The target is acylphosphatase from Fusobacterium: MTTFHYIISGKVQGVGYRFYVGFRLEKLGVKGLVRNLENGDVELFMQGDEEQVFIGEKYIKMGTPWSKVQNIEKEMVEMKEFSKFNIEY

The starting binder is a nanobody, numbered sequentially along its chain: QVQLQESGGGLVQPGGSLRLSCAASGFTASTYAIGWFRQAPGKEREFVAASVAFLGITNYADSVKGRFTISTDNAKNTVYLQMNSLNSGDTAVYYCAAGVPDSYALSDESQYKYWGQGTQVTVSS

The predicted pose of the binder on its target:
Amino acid sequence: MTTFHYIISGKVQGVGYRFYVGFRLEKLGVKGLVRNLENGDVELFMQGDEEQVFIGEKYIKMGTPWSKVQNIEKEMVEMKEFSKFNIEY
Amino acid sequence: QVQLQESGGGLVQPGGSLRLSCAASGFTASTYAIGWFRQAPGKEREFVAASVAFLGITNYADSVKGRFTISTDNAKNTVYLQMNSLNSGDTAVYYCAAGVPDSYALSDESQYKYWGQGTQVTVSS
Repeated sequence: MTTFHYIISGKVQGVGYRFYVGFRLEKLGVKGLVRNLENGDVELFMQGDEEQVFIGEKYIKMGTPWSKVQNIEKEMVEMKEFSKFNIEY
Repeated sequence: QVQLQESGGGLVQPGGSLRLSCAASGFTASTYAIGWFRQAPGKEREFVAASVAFLGITNYADSVKGRFTISTDNAKNTVYLQMNSLNSGDTAVYYCAAGVPDSYALSDESQYKYWGQGTQVTVSS
């Protein structure tokens, strides 16, 4: 089980991103969290196997009908296990 | 321009059924939160049901669970509310509404920016 850290930039706040993407990631069975940052970016941690991460990254890139994802920074990180996928508001 | 048009209201006997339609134009209904609300004379508008079809989400008020079903026809860009086992407490003007889904609080009217003009449902005995 591997943890990835993402910083998503663009038109990604106020456009349903956390809920849409977070809900789909939760249904996928990954663990982690998604939250808005004060600078306008979205921060996301995803824990899962290779197949889950592959599919989850498609959701992260797709966003929502109202969002515009312009850049995604990705990094593998060492973190404690999350118990579930959390959408922070 | 986003527009919603309800239809299918009418007079029905207790125990009967009606299907309400909410035709959407200017947006794709399945990606939005689509809510049904109702308002009886002299009362505040109340939540009935909501869906985000693309995400497979539905939510119902306790008073209608098991009797009402929300569904979406993507080809017609139309959301339906199938209402079964109607009783006098269901008499109201029914509104459909749309908004960008921000949270699980789909019963909150503040999530819905766009509203139809309403269709009357009357259950008479």

All structures and binding effects described here come from prediction, not measurement.

## Variant 1

The binder takes valine in place of Phe54 and threonine in place of Ile57 in CDR2, with isoleucine in place of Val100 and proline in place of Tyr104 in CDR3. Predicted binding improves.

Val54 still meets target Tyr20, while Thr57 keeps target Phe23 but loses Phe19. Ile100 offers more hydrophobic surface to the same target pair, Val15 and Trp66. Position 104 trades target Phe19, Phe23 and a Glu26 hydrogen bond for contact with Tyr89. Binder Asp102 shifts its hydrogen bonding from target Tyr89 to the Gly16 backbone. No edit can be credited alone; all four enter the template, the best design so far.

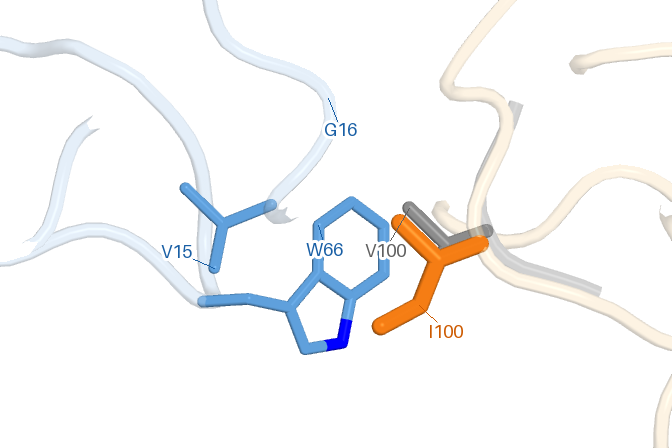
Isoleucine in place of Val100 near target Val15, Gly16 and Trp66, with the old side chain gray, the new orange and target residues blue. Throughout, dashed lines are the polar contacts of just the one model drawn; the text counts only contacts that most of the models share.

## Variant 2

When phenylalanine in place of Tyr32 (CDR1), isoleucine in place of Thr57 and arginine in place of Ile100 are introduced, predicted binding is greatly weakened.

The complex cannot be modelled reliably. A charge beside nonpolar target Val15 and Trp66 is a plausible cause. The template stays.

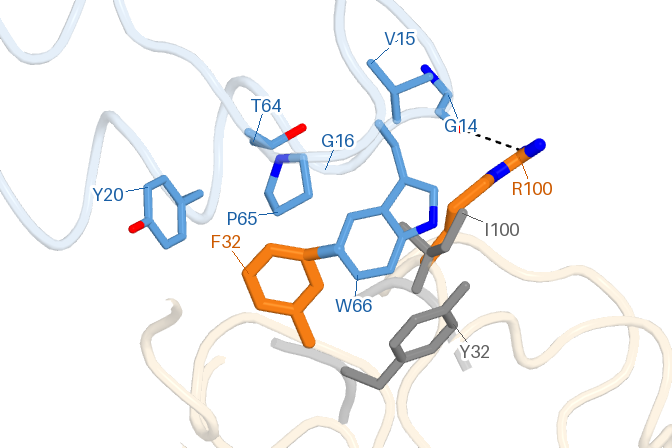
Arginine in place of Ile100 and phenylalanine in place of Tyr32, with target Val15, Tyr20 and Trp66.

## Variant 3

Relative to the template, phenylalanine in place of Tyr32, tyrosine in place of Thr57 and leucine in place of Ala105 (CDR3) make the predicted interaction stronger.

Phe32 gives up a hydrogen bond to target Trp66 but keeps the ring contact. Tyr57 reaches target Phe19 as well as Phe23. Leu105 makes no steady contact, though its neighbor Leu106 now meets Phe19. Fuller coverage of these aromatic rings may explain the gain. All three edits carry forward.

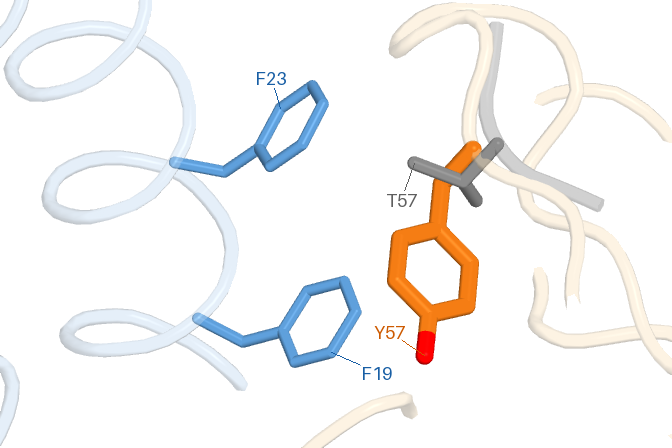
Tyrosine in place of Thr57, with target Phe19 and Phe23.

## Variant 4

With isoleucine in place of Leu55, leucine in place of Tyr57, methionine in place of Ile100 and tyrosine in place of Pro101, the predicted hold loosens sharply.

No dependable binding arrangement emerges. In the template, Leu55 (CDR2) lies against target Phe19, Tyr20, Phe23 and Arg24, and Pro101 (CDR3) against Phe19, Tyr20 and Trp66, so both central fits may be disturbed.

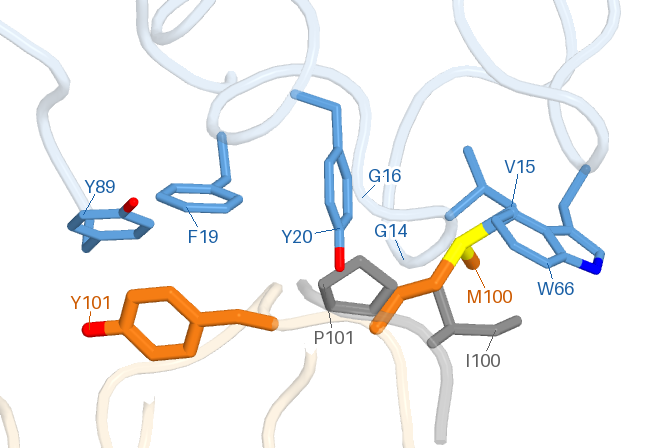
Methionine in place of Ile100 and tyrosine in place of Pro101, with target Val15, Phe19, Tyr20 and Trp66.

## Variant 5

Valine in place of Ile100, tryptophan in place of Pro101 and phenylalanine in place of Ser103 leave the predicted hold far looser than the template's.

Val100 loses target Val15. Trp101 abandons proline's aromatic partners and only grazes target Gly16, while Phe103 hardly reaches Phe19. Bigger rings need not make more contact.

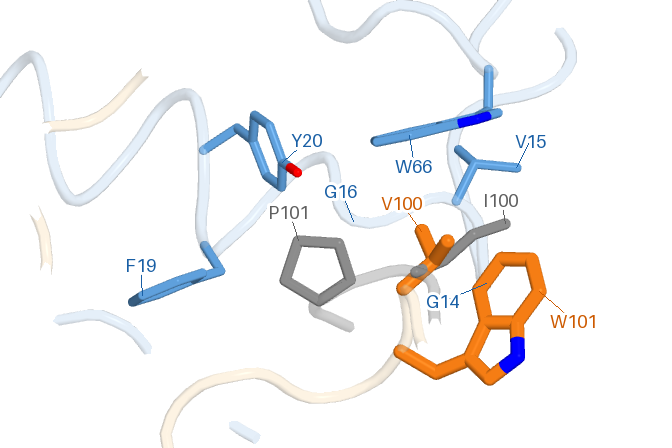
Tryptophan in place of Pro101 and valine in place of Ile100, with target Val15, Gly16, Phe19 and Trp66.

## Variant 6

For threonine in place of Val54, phenylalanine in place of Leu55, proline in place of Asp102 and tryptophan in place of Leu106, the predicted verdict is much worse binding.

The binder's placement is uncertain. Proline lacks the hydrogen-bonding groups that let Asp102 engage target Gly16, one possible cost among several.

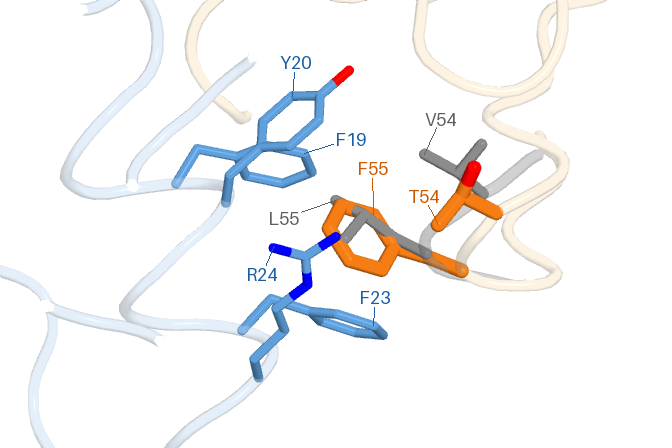
Phenylalanine in place of Leu55 and threonine in place of Val54, with target Phe19, Tyr20, Phe23 and Arg24.

## Variant 7

When tyrosine in place of Phe32, phenylalanine in place of Val54, phenylalanine in place of Leu55 and valine in place of Ile100 enter the template, predicted binding falls steeply.

Tyr32 regains its hydrogen bond to target Trp66, and target Arg24 passes from binder position 55 to 54. Binder Thr31, Val52 and Leu106 each lose a contact, suggesting that the adjacent rings unsettle the wider fit.

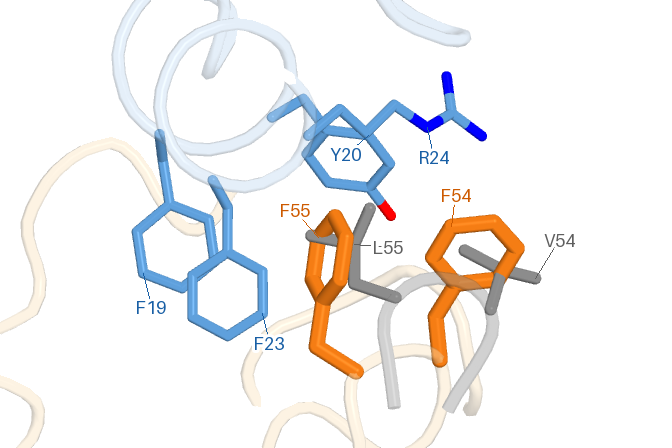
Phenylalanine in place of both Leu55 and Val54, with target Phe19, Tyr20, Phe23 and Arg24.

## Variant 8

Glycine in place of Pro101, serine in place of Asp102 and arginine in place of Ser103 make the predicted interaction much weaker.

Arg103 reaches target Tyr89, but Gly101 and Ser102 only brush the surface, and the hydrogen bond to target Gly16 disappears. Glycine probably sacrifices both proline's nonpolar surface and its rigidity.

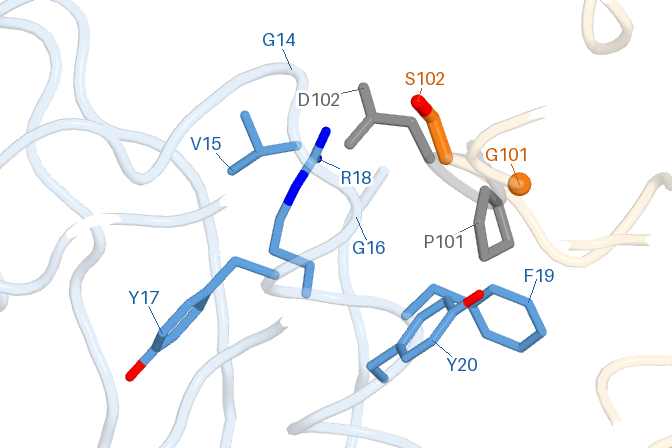
Serine in place of Asp102 and glycine in place of Pro101, with target Gly14, Gly16, Phe19 and Tyr20.

## Variant 9

With aspartate in place of Thr31, isoleucine in place of Phe32, asparagine in place of Asp102 and proline in place of Ser103, the modelled hold slackens greatly.

There is no trustworthy complex to inspect. CDR1 gains a charge and loses a ring where it met target Pro65 and Trp66, which may suit that nonpolar patch poorly.

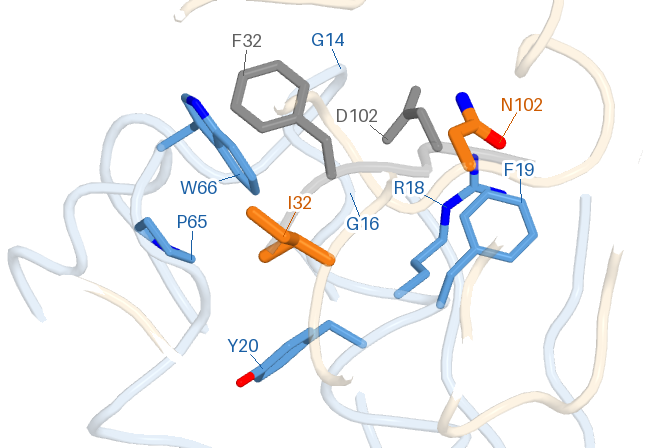
Asparagine in place of Asp102 and isoleucine in place of Phe32, with target Gly16, Arg18 and Trp66.

## Variant 10

Leucine in place of Thr31, methionine in place of Val52 (CDR2) and glutamate in place of Leu106 leave the predicted hold looser.

Leu31 keeps the backbone hydrogen bond to target Tyr20 but loses Trp66. Met52 retains target Phe19 and Tyr20. Glu106 leaves Phe19, which binder Leu105 picks up. Binder Asp102 exchanges target Gly16 for a hydrogen bond to Arg18, perhaps only partial compensation.

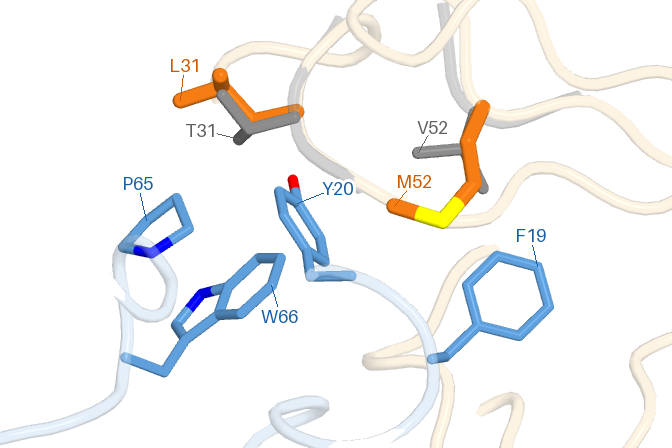
Leucine in place of Thr31 and methionine in place of Val52, with target Phe19, Tyr20, Pro65 and Trp66.

## Variant 11

For proline in place of Thr28 (CDR1), aspartate in place of Thr31, isoleucine in place of Tyr57 and tyrosine in place of Pro104, the computed verdict is far poorer binding.

Pro28 makes no steady contact, and Ile57 keeps tyrosine's partners. Tyr104 hydrogen-bonds to target Glu26 and Tyr89. However, Asp31 loses target Pro65, binder Pro101 loses Trp66, and binder Asp102 no longer rests against Gly14 and Gly16. The new bonds apparently cannot offset this.

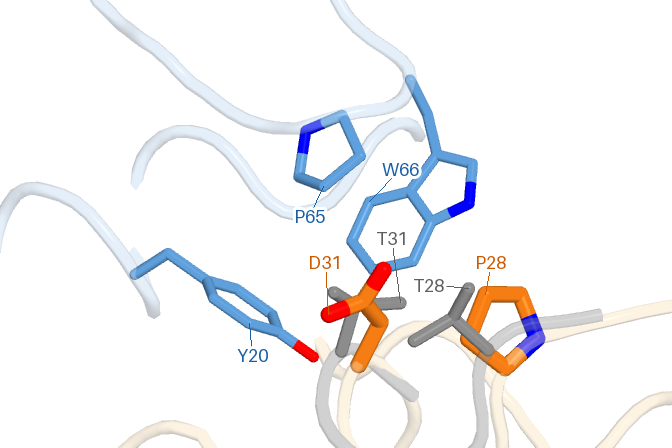
Aspartate in place of Thr31 and proline in place of Thr28, with target Tyr20, Pro65 and Trp66.

## Variant 12

When methionine in place of Thr31, isoleucine in place of Tyr57, tryptophan in place of Pro101 and valine in place of Leu106 are introduced, predicted binding weakens greatly.

Met31 preserves threonine's contacts, but Trp101 trades target Trp66 for Phe23. Binder positions 52, 57 and 106 all lose target Phe19, possibly displaced by the bulky ring.

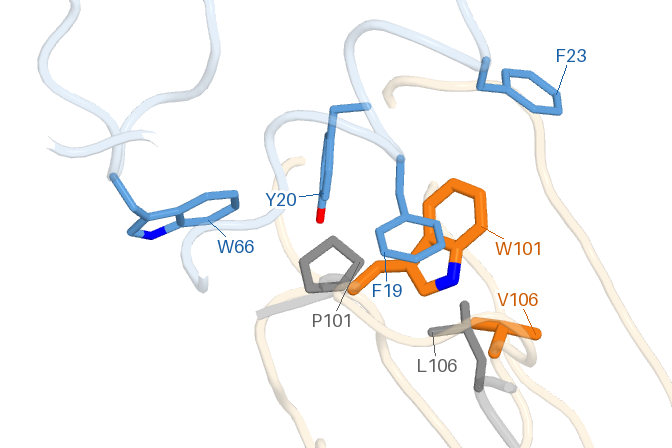
Tryptophan in place of Pro101 and valine in place of Leu106, with target Phe19, Tyr20, Phe23 and Trp66.

## Variant 13

Relative to the template, valine in place of Thr31, methionine in place of Tyr57 and tyrosine in place of Ser103 make the predicted interaction far weaker.

All three positions keep their partners, and only binder Leu106's contact with target Phe19 goes. The contacts do not explain so large a drop.

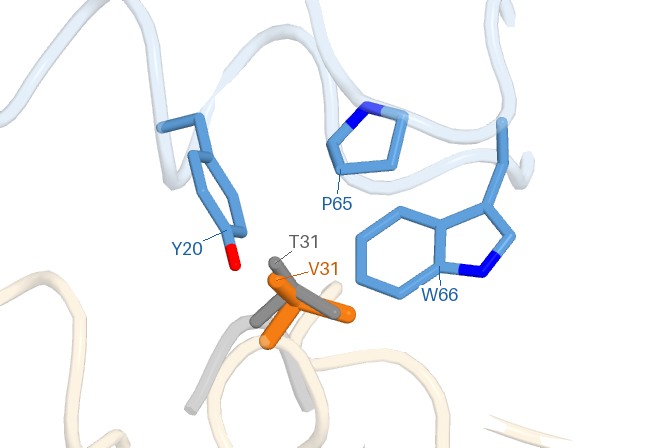
Valine in place of Thr31, with target Tyr20, Pro65 and Trp66.

## Variant 14

With phenylalanine in place of Val52, glutamine in place of Tyr57 and methionine in place of Ile100, the expected hold loosens markedly.

The binder cannot be placed with confidence. A ring may be too bulky where Val52 sat against target Phe19 and Tyr20.

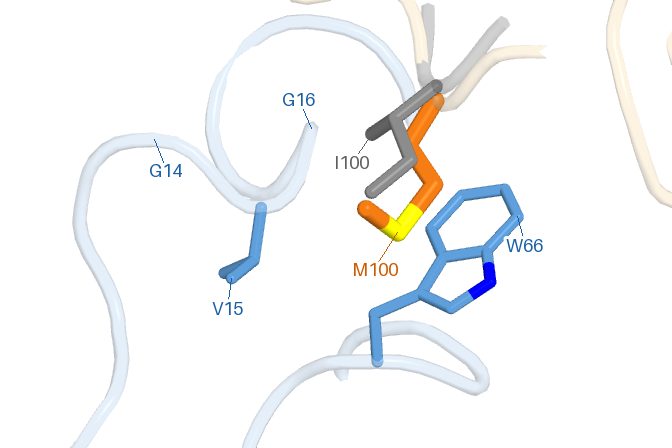
Methionine in place of Ile100, with target Val15, Gly16 and Trp66.

## Variant 15

Isoleucine in place of Leu55, tyrosine in place of Ile100 and threonine in place of Ser103 leave the predicted hold much looser.

Ile55 keeps leucine's partners and Thr103 meets target Tyr89. Tyr100, however, loses target Val15, and binder Asp102 loses its close fit against Gly14 and Gly16, suggesting that CDR3 sits less well on this target loop.

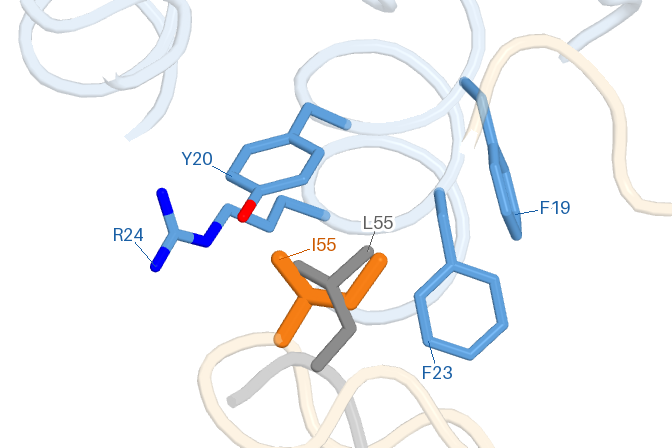
Isoleucine in place of Leu55, with target Phe19, Tyr20, Phe23 and Arg24.

## Variant 16

For phenylalanine in place of Leu55, lysine in place of Tyr57 and leucine in place of Ile100, the predicted verdict is much worse binding.

No reliable complex results. Lysine would bring a charge toward target Phe19 and Phe23, while the other edits reshape two hydrophobic contacts.

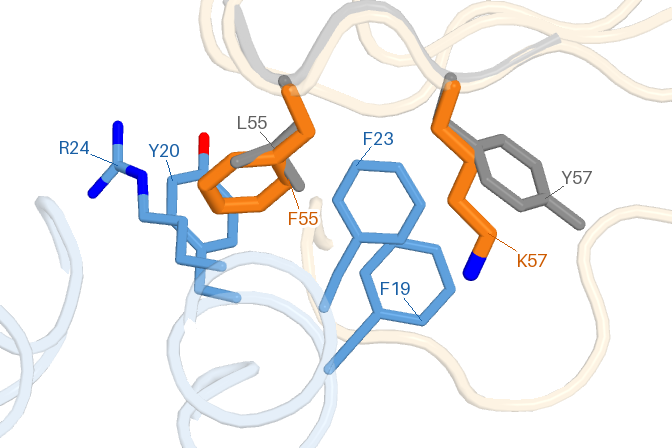
Phenylalanine in place of Leu55 and lysine in place of Tyr57, laid onto the template's pose, with target Phe19, Tyr20, Phe23 and Arg24.

## Variant 17

When valine in place of Thr31, proline in place of Leu55 and arginine in place of Tyr57 are introduced, modelled binding drops sharply.

The pose is again unresolved. Proline lacks leucine's reach across the target helix, and arginine may suit its aromatic face poorly.

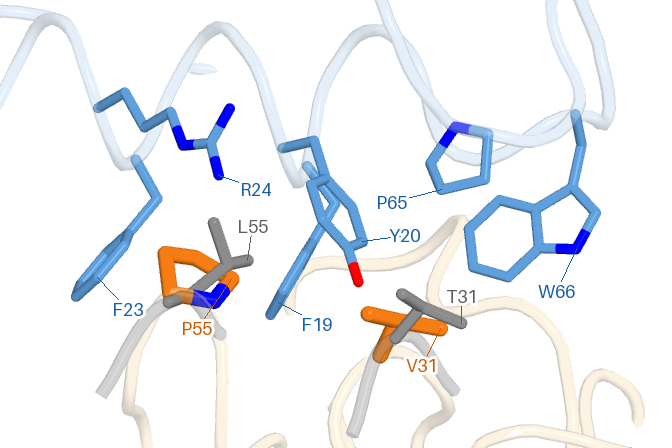
Proline in place of Leu55 and valine in place of Thr31, with target Phe19, Tyr20, Phe23 and Trp66.

## Variant 18

Relative to the template, proline in place of Thr28, threonine in place of Tyr57 and glycine in place of Leu106 make the predicted interaction stronger.

Thr57 reaches both target Phe19 and Phe23, so this contact needs no ring. Gly106 gives up Phe19, and binder Leu105 takes over. Pro28 makes no steady contact. Altered loop shapes may help, but the contacts leave the gain largely unexplained. All three edits are kept.

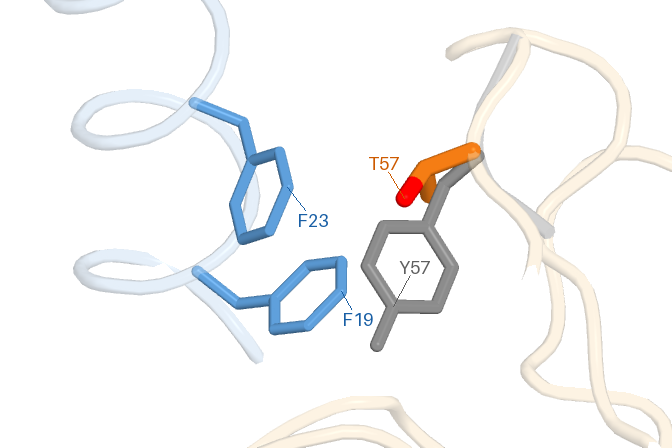
Threonine in place of Tyr57, with target Phe19 and Phe23.

## The resulting design

Variant 18 is the overall best, with a confidently modelled interface and far better predicted binding than the start: QVQLQESGGGLVQPGGSLRLSCAASGFPASTFAIGWFRQAPGKEREFVAASVAVLGTTNYADSVKGRFTISTDNAKNTVYLQMNSLNSGDTAVYYCAAGIPDSPLGSDESQYKYWGQGTQVTVSS

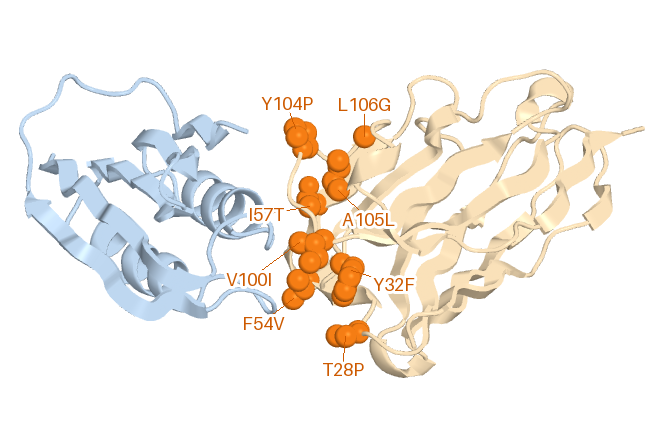
The final complex, target pale blue and binder pale orange, with side chains that differ from the start as orange spheres.

## What the target asks of a binder

The predictions favor compact, mostly nonpolar side chains around target Phe19, Tyr20, Phe23 and Trp66. Because edits come in groups, these preferences are inferences.

In CDR1, Thr31 meets target Pro65 and Trp66 and hydrogen-bonds to Tyr20 through its backbone, while Phe32 supplies a ring against Trp66. In CDR2, Val52, Val54 and Leu55 cover the target helix, with threonine or tyrosine at 57. In CDR3, branched Ile100 fits target Val15 and Trp66, and rigid Pro101 sits among the aromatic rings. Asp102 adds a hydrogen bond to target Gly16 and, in the final model, a salt bridge with Arg18. Pro104 and Leu105 meet target Tyr89 and Phe19, respectively.

Every variant replacing Thr31, Leu55, Ile100, Pro101, Asp102 or Ser103 is predicted to bind less well. The predictions particularly discourage aromatic rings at binder positions 52, 55 and 101, positive charges at 57 and 100, and extra hydrogen bonds gained at the expense of the central fit.